Sequence changes in an antibody Fv against a Hahella DUF6916 protein

The target, a DUF6916 domain-containing protein from Hahella: MFTHDQFQSNQDKTFYATYDSSQPPLELTLVEVSDKKELGGGFESFSVIFKAGKDKGLMPQQTCAVKNDNCGAHDIFIVPVAEKDDCYLYESVFSYKVGN

The starting antibody Fv: VH: EVTLKESGPALVKPTQTLTLTCTFSGFSLSNGSVGVGWIRQPPGKALEWLANIDHEDKKYYNPSLKNRLTISKDTSKNQVVLTMTNMDPVDTATYYCARVKFTYYDVWGQGTMVTVSS VL: DIQMTQSPSSLSASVGDRVTITCLASEDINHILAWYQQKPGKAPKLLIYAARLLQSGVPSRFSGSGSGTDYTLTISSLQPEDFATYYCQQGFGDRYTFGGGTKVEIK

The site lay mostly on the target's strands. Target Phe77, Val79, Pro80, Val81, Ala82 and Tyr88, with Leu58 from a loop, offered a largely nonpolar surface. Polar partners included target Glu32, Glu83 and Glu91 and the loop residue Gln61. Residues are numbered sequentially along each chain, not by an antibody scheme.

All structures and binding changes here were computed by a model, and none was measured. Each design added one mutation to the template, meaning the best design up to that point.

1. The heavy-chain Tyr104Leu variant was predicted to lose binding strength against the template. In CDR-H3, Tyr104 had hydrogen-bonded to the backbone of target Val81. A leucine side chain cannot make that bond, which may explain the loss, although the variant could not be placed reliably on the target.

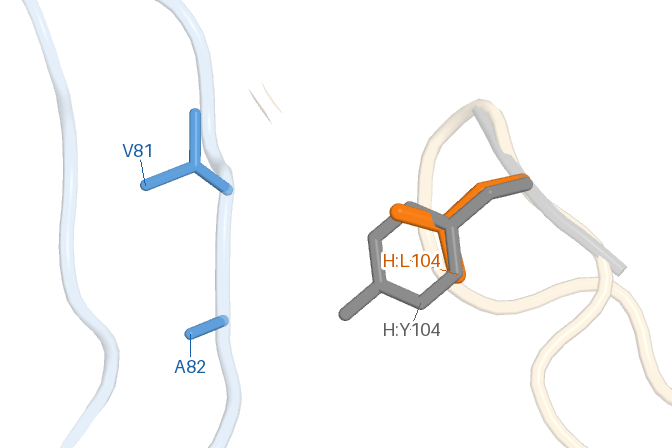
Heavy-chain Tyr104Leu, with the old side chain in gray, the new one in orange, and target Val81 and Ala82 in blue. Each close-up shows one of several predicted models, with close polar atoms joined by dashes; only those that persist from model to model count as bonds in the text.

2. With light-chain Tyr49Lys, predicted binding went down. This framework tyrosine had only grazed target Val81, Ala82 and Lys84, and the variant's binding mode was uncertain, so the contacts explained little. A positive charge near target Lys84 may have been unfavorable.

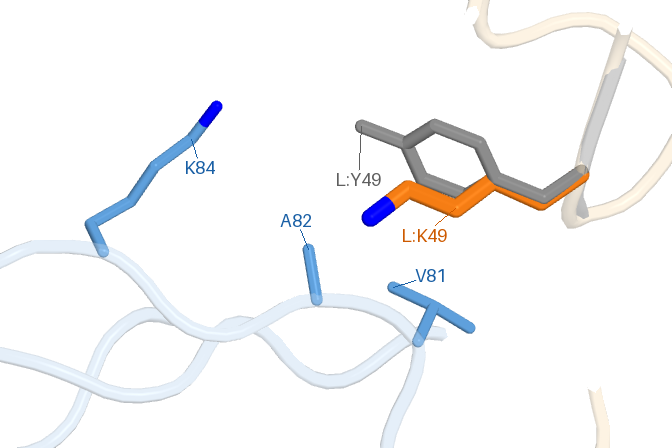
Light-chain Tyr49Lys, overlaid on the template's pose beside target Val81, Ala82 and Lys84.

3. The thing to know about heavy-chain Phe102Met is that it weakened the modelled interaction. This CDR-H3 phenylalanine had rested against target Leu58, Pro80, Val81, Ala82, Glu83 and Tyr88. Methionine is also nonpolar, but its flexible chain probably could not stand in for a broad, flat ring. Its own contacts remained uncertain.

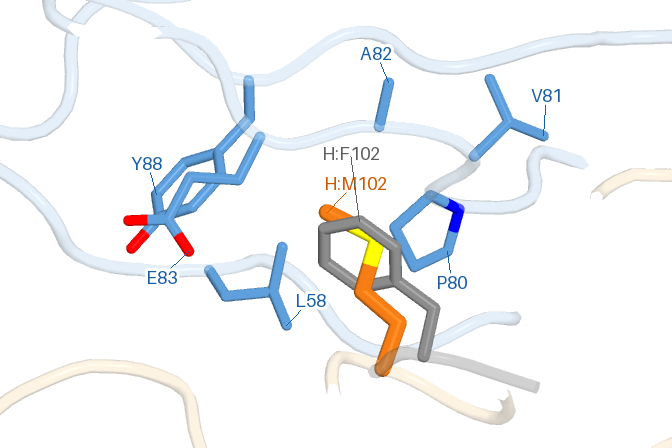
Heavy-chain Phe102Met among target Leu58, Pro80, Val81, Ala82, Glu83 and Tyr88.

4. Incorporating light-chain Phe92Tyr left the expected affinity about the same. Both rings at this CDR-L3 position lay against target Phe77, and the added hydroxyl apparently neither helped nor interfered. The template kept phenylalanine.

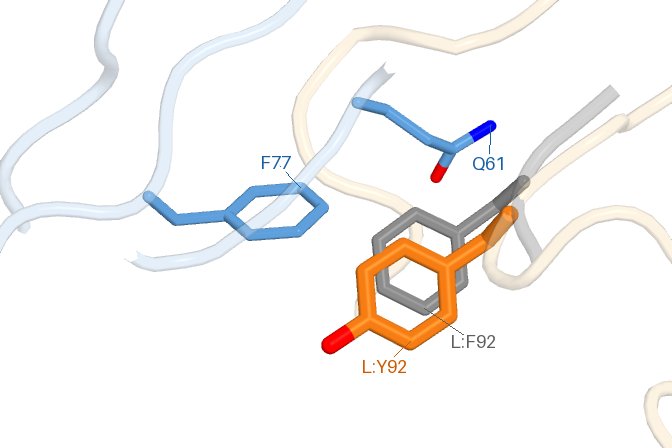
Light-chain Phe92Tyr near target Gln61 and Phe77.

5. The predicted effect of light-chain Arg52Tyr was weaker binding. From CDR-L2, Arg52 had formed salt bridges with target Glu32 and Glu91. No dependable structure emerged for the variant, but a neutral tyrosine cannot balance two carboxylates, so the lost charge was a plausible cause.

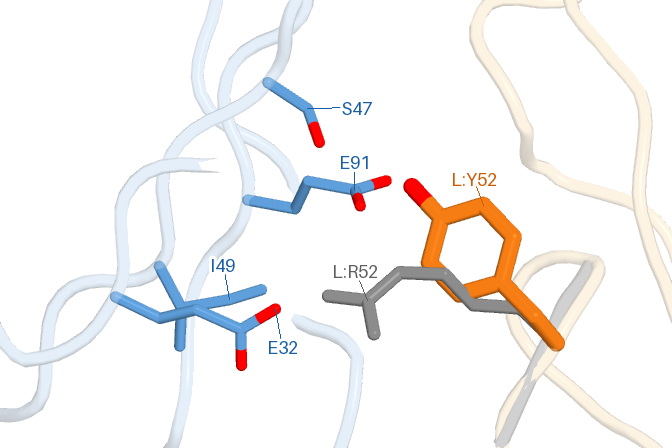
Light-chain Arg52Tyr, overlaid on the template's pose beside target Glu32, Ser47, Ile49 and Glu91.

6. The modelled interaction of the heavy-chain Phe102Thr variant lost strength against the template. Threonine is small and partly polar, and probably could not span the surface between target Leu58 and Tyr88 that the ring had covered. The model did not settle on a placement for this variant.

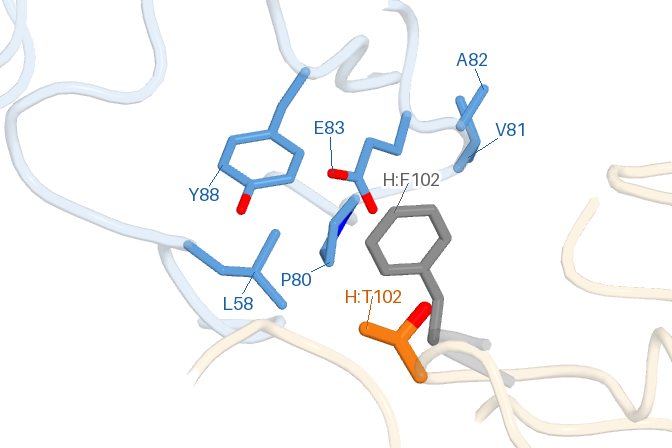
Heavy-chain Phe102Thr, overlaid on the template's pose among target Leu58, Pro80 to Glu83, and Tyr88.

7. With light-chain Gly93Leu, predicted binding went up sharply. The CDR-L3 glycine had offered only a backbone hydrogen bond to target Gln61. Leucine kept that bond and added a side chain against target Phe77, so the gain probably came from burying more nonpolar surface while preserving the polar contact. This design became the template.

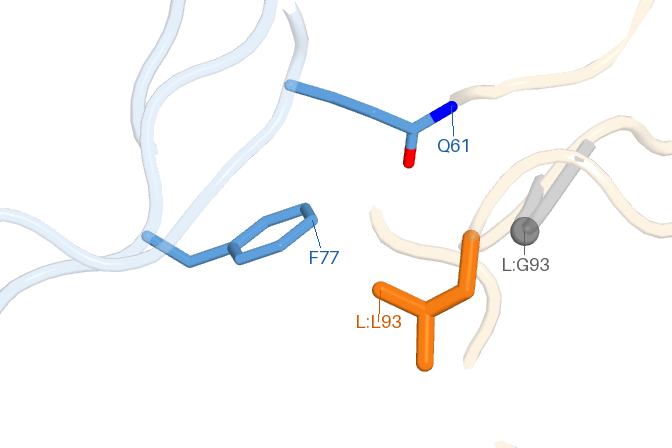
Light-chain Gly93Leu beside target Gln61 and Phe77.

8. The main point about heavy-chain Phe102Leu is that it greatly weakened the computed interaction. In the new template, the ring had touched target Leu58 and the stretch from Pro80 to Glu83. The leucine variant had no trustworthy pose, but the result suggested that hydrophobicity without the ring's size and shape was insufficient.

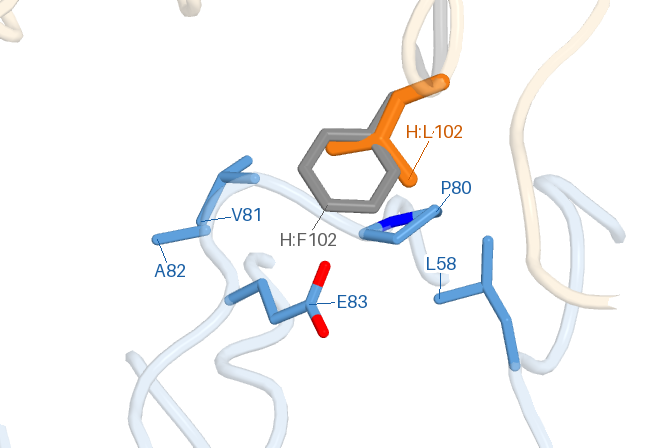
Heavy-chain Phe102Leu, overlaid on the template's pose among target Leu58 and Pro80 to Glu83.

9. Incorporating light-chain Asn30Phe boosted predicted affinity. Both residues at this CDR-L1 position contacted target Phe77, but an aromatic ring probably suited that partner better than a polar amide. Elsewhere, light-chain Ile32 gained contact with target Phe77, while light-chain Leu53 lost contact with target Val81. The mutation was carried forward with light-chain Leu93.

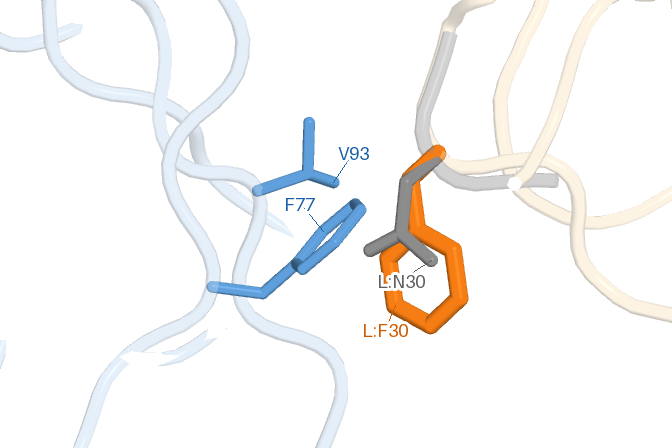
Light-chain Asn30Phe near target Phe77 and Val93.

10. The computed effect of heavy-chain Gly32Pro was stronger binding. The CDR-H1 glycine had made no consistent contact, whereas proline sat against target Leu58. Proline also restricts the backbone, so a steadier loop may have contributed alongside the new packing. This mutation joined the two light-chain changes in the template.

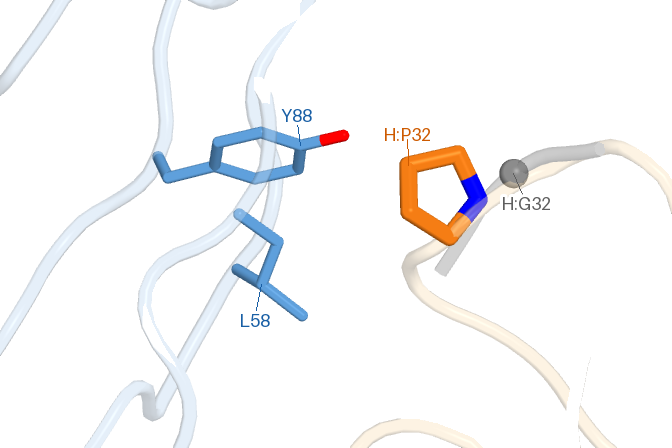
Heavy-chain Gly32Pro near target Leu58 and Tyr88.

11. The heavy-chain Phe102Glu variant was predicted to lose a great deal of strength against the template. It gave up the ring that had contacted target Leu58, Pro80 to Glu83, and Tyr88, and its own placement was unresolved. A carboxylate would probably be costly to bury on this mostly nonpolar patch, especially beside target Glu83.

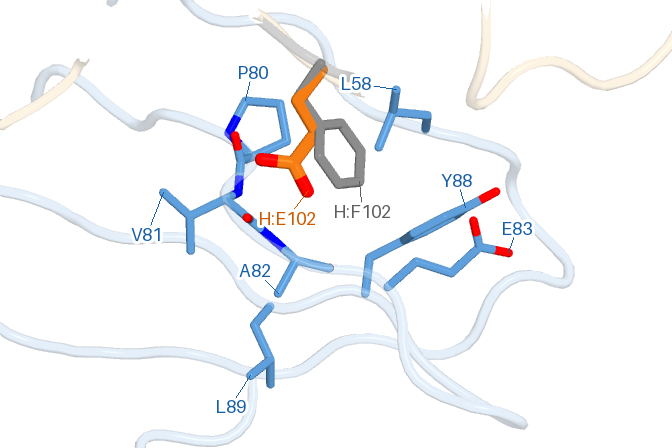
Heavy-chain Phe102Glu, overlaid on the template's pose among target Leu58, Pro80 to Glu83, Tyr88 and Leu89.

12. With heavy-chain Lys101Asn, modelled binding went down. The CDR-H3 lysine had lain against target Glu83 and formed a salt bridge with it, while the shorter, neutral asparagine found no steady partner. The hydrogen bond from heavy-chain Tyr104 to the target Val81 backbone also disappeared, so the cost may have extended beyond the charge pair.

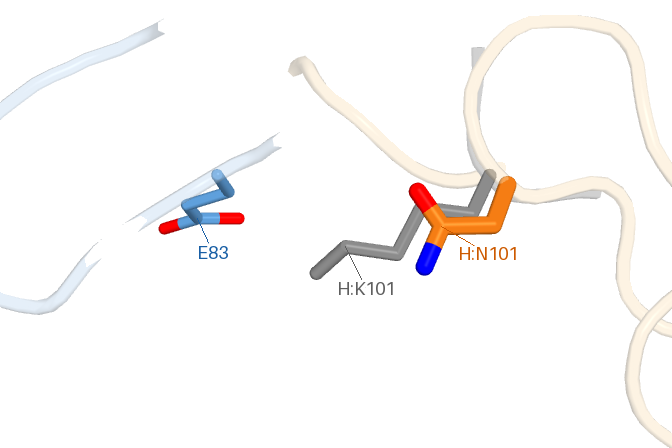
Heavy-chain Lys101Asn beside target Glu83.

13. The thing to know about light-chain Ala50Met is that it weakened the predicted interaction. Alanine in CDR-L2 had touched target Val81, and methionine reached both Val79 and Val81. However, light-chain Arg52 lost its salt bridge to target Glu32. The extra bulk may have disturbed a neighboring contact worth more than the added packing.

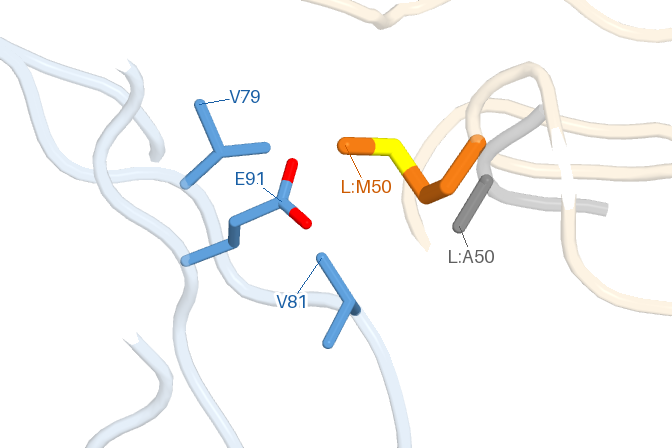
Light-chain Ala50Met near target Val79, Val81 and Glu91.

14. Incorporating heavy-chain Phe102Asp greatly reduced the expected affinity. The antibody adopted a different pose, in which aspartate hydrogen-bonded to the backbone of target Lys97 and made none of the ring's former contacts. As with glutamate, the original patch probably accommodated a negative charge poorly.

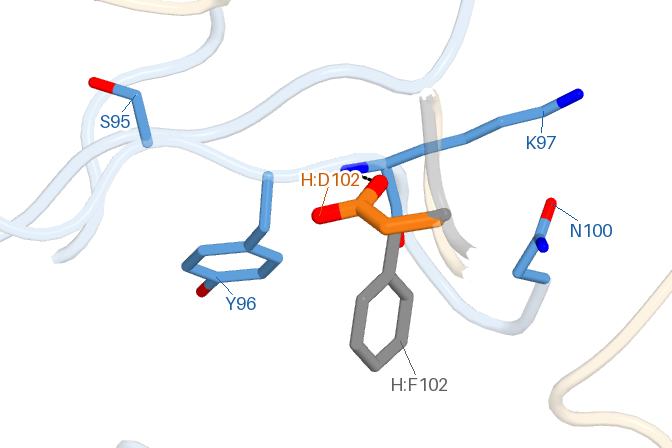
Heavy-chain Phe102Asp, with the template overlaid on the new pose near target Ser95, Tyr96, Lys97 and Asn100.

15. The predicted effect of light-chain Arg52His was much weaker binding. Salt bridges to target Glu32 and Glu91 gave way to a hydrogen bond with Glu91 alone, and heavy-chain Phe102 lost contact with target Tyr88. Histidine is shorter than arginine and mostly uncharged at neutral pH, which probably left it unable to serve both glutamates.

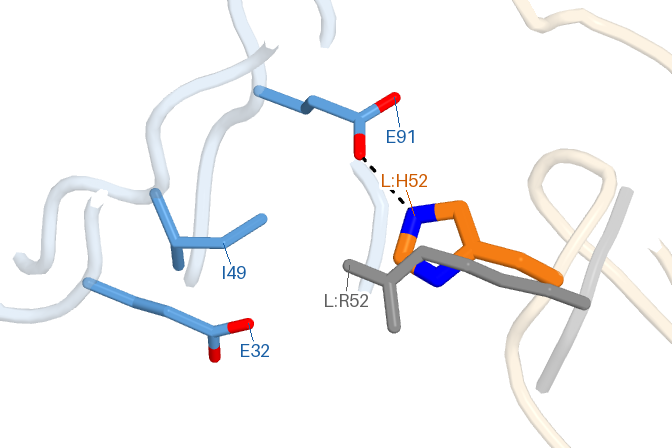
Light-chain Arg52His beside target Glu32, Ile49 and Glu91.

16. The modelled interaction of the heavy-chain Pro32Leu variant fell far below the template's in strength. Proline had contacted target Leu58, whereas leucine met target Gly57 instead. Since both side chains are nonpolar, proline's advantage probably lay in its compact shape or its restraint of the loop.

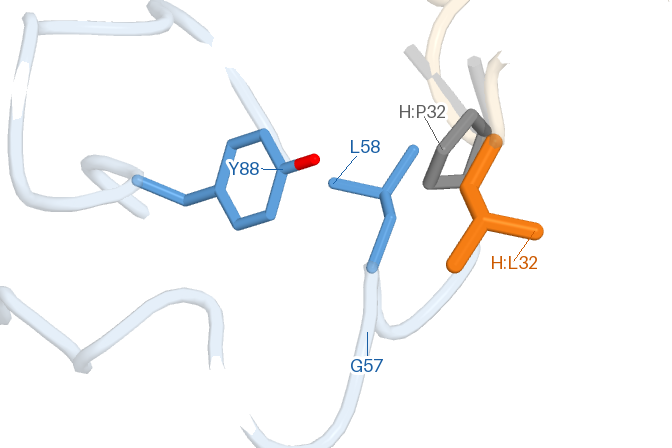
Heavy-chain Pro32Leu near target Gly57, Leu58 and Tyr88.

The best overall was design 10, which combined light-chain Gly93Leu, light-chain Asn30Phe and heavy-chain Gly32Pro. It was predicted to bind far better than the starting antibody, and its interface was modelled with confidence.

Its sequence: VH: EVTLKESGPALVKPTQTLTLTCTFSGFSLSNPSVGVGWIRQPPGKALEWLANIDHEDKKYYNPSLKNRLTISKDTSKNQVVLTMTNMDPVDTATYYCARVKFTYYDVWGQGTMVTVSS VL: DIQMTQSPSSLSASVGDRVTITCLASEDIFHILAWYQQKPGKAPKLLIYAARLLQSGVPSRFSGSGSGTDYTLTISSLQPEDFATYYCQQGFLDRYTFGGGTKVEIK

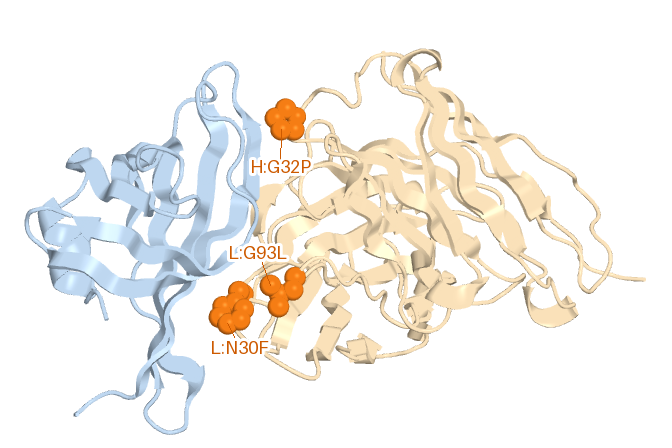
The whole final complex, with the target in pale blue, the antibody in pale orange and the side chains that differ from the start as orange spheres.

Against this target, the predictions favored nonpolar packing around target Phe77 and Leu58. Light-chain Phe30, Ile32, Phe92 and Leu93 gathered around target Phe77, with tyrosine about as suitable at position 92. Heavy-chain position 32 favored proline against target Leu58. Heavy-chain position 102 favored phenylalanine across target Leu58, Pro80 to Glu83, and Tyr88. Every aliphatic, polar or acidic replacement tried there fared worse, though no other aromatic residue was tested.

The predictions also favored long, positively charged side chains opposite the target's glutamates: light-chain Arg52 for Glu32 and Glu91, and heavy-chain Lys101 for Glu83. Hydrogen bonds completed the interface, including heavy-chain Tyr104 to the target Val81 backbone and the CDR-L3 backbone to target Gln61. The changes to avoid were removing those positive charges, giving up the rings at heavy-chain 102 and 104 or light-chain 49, and adding bulk at light-chain Ala50 or heavy-chain Pro32.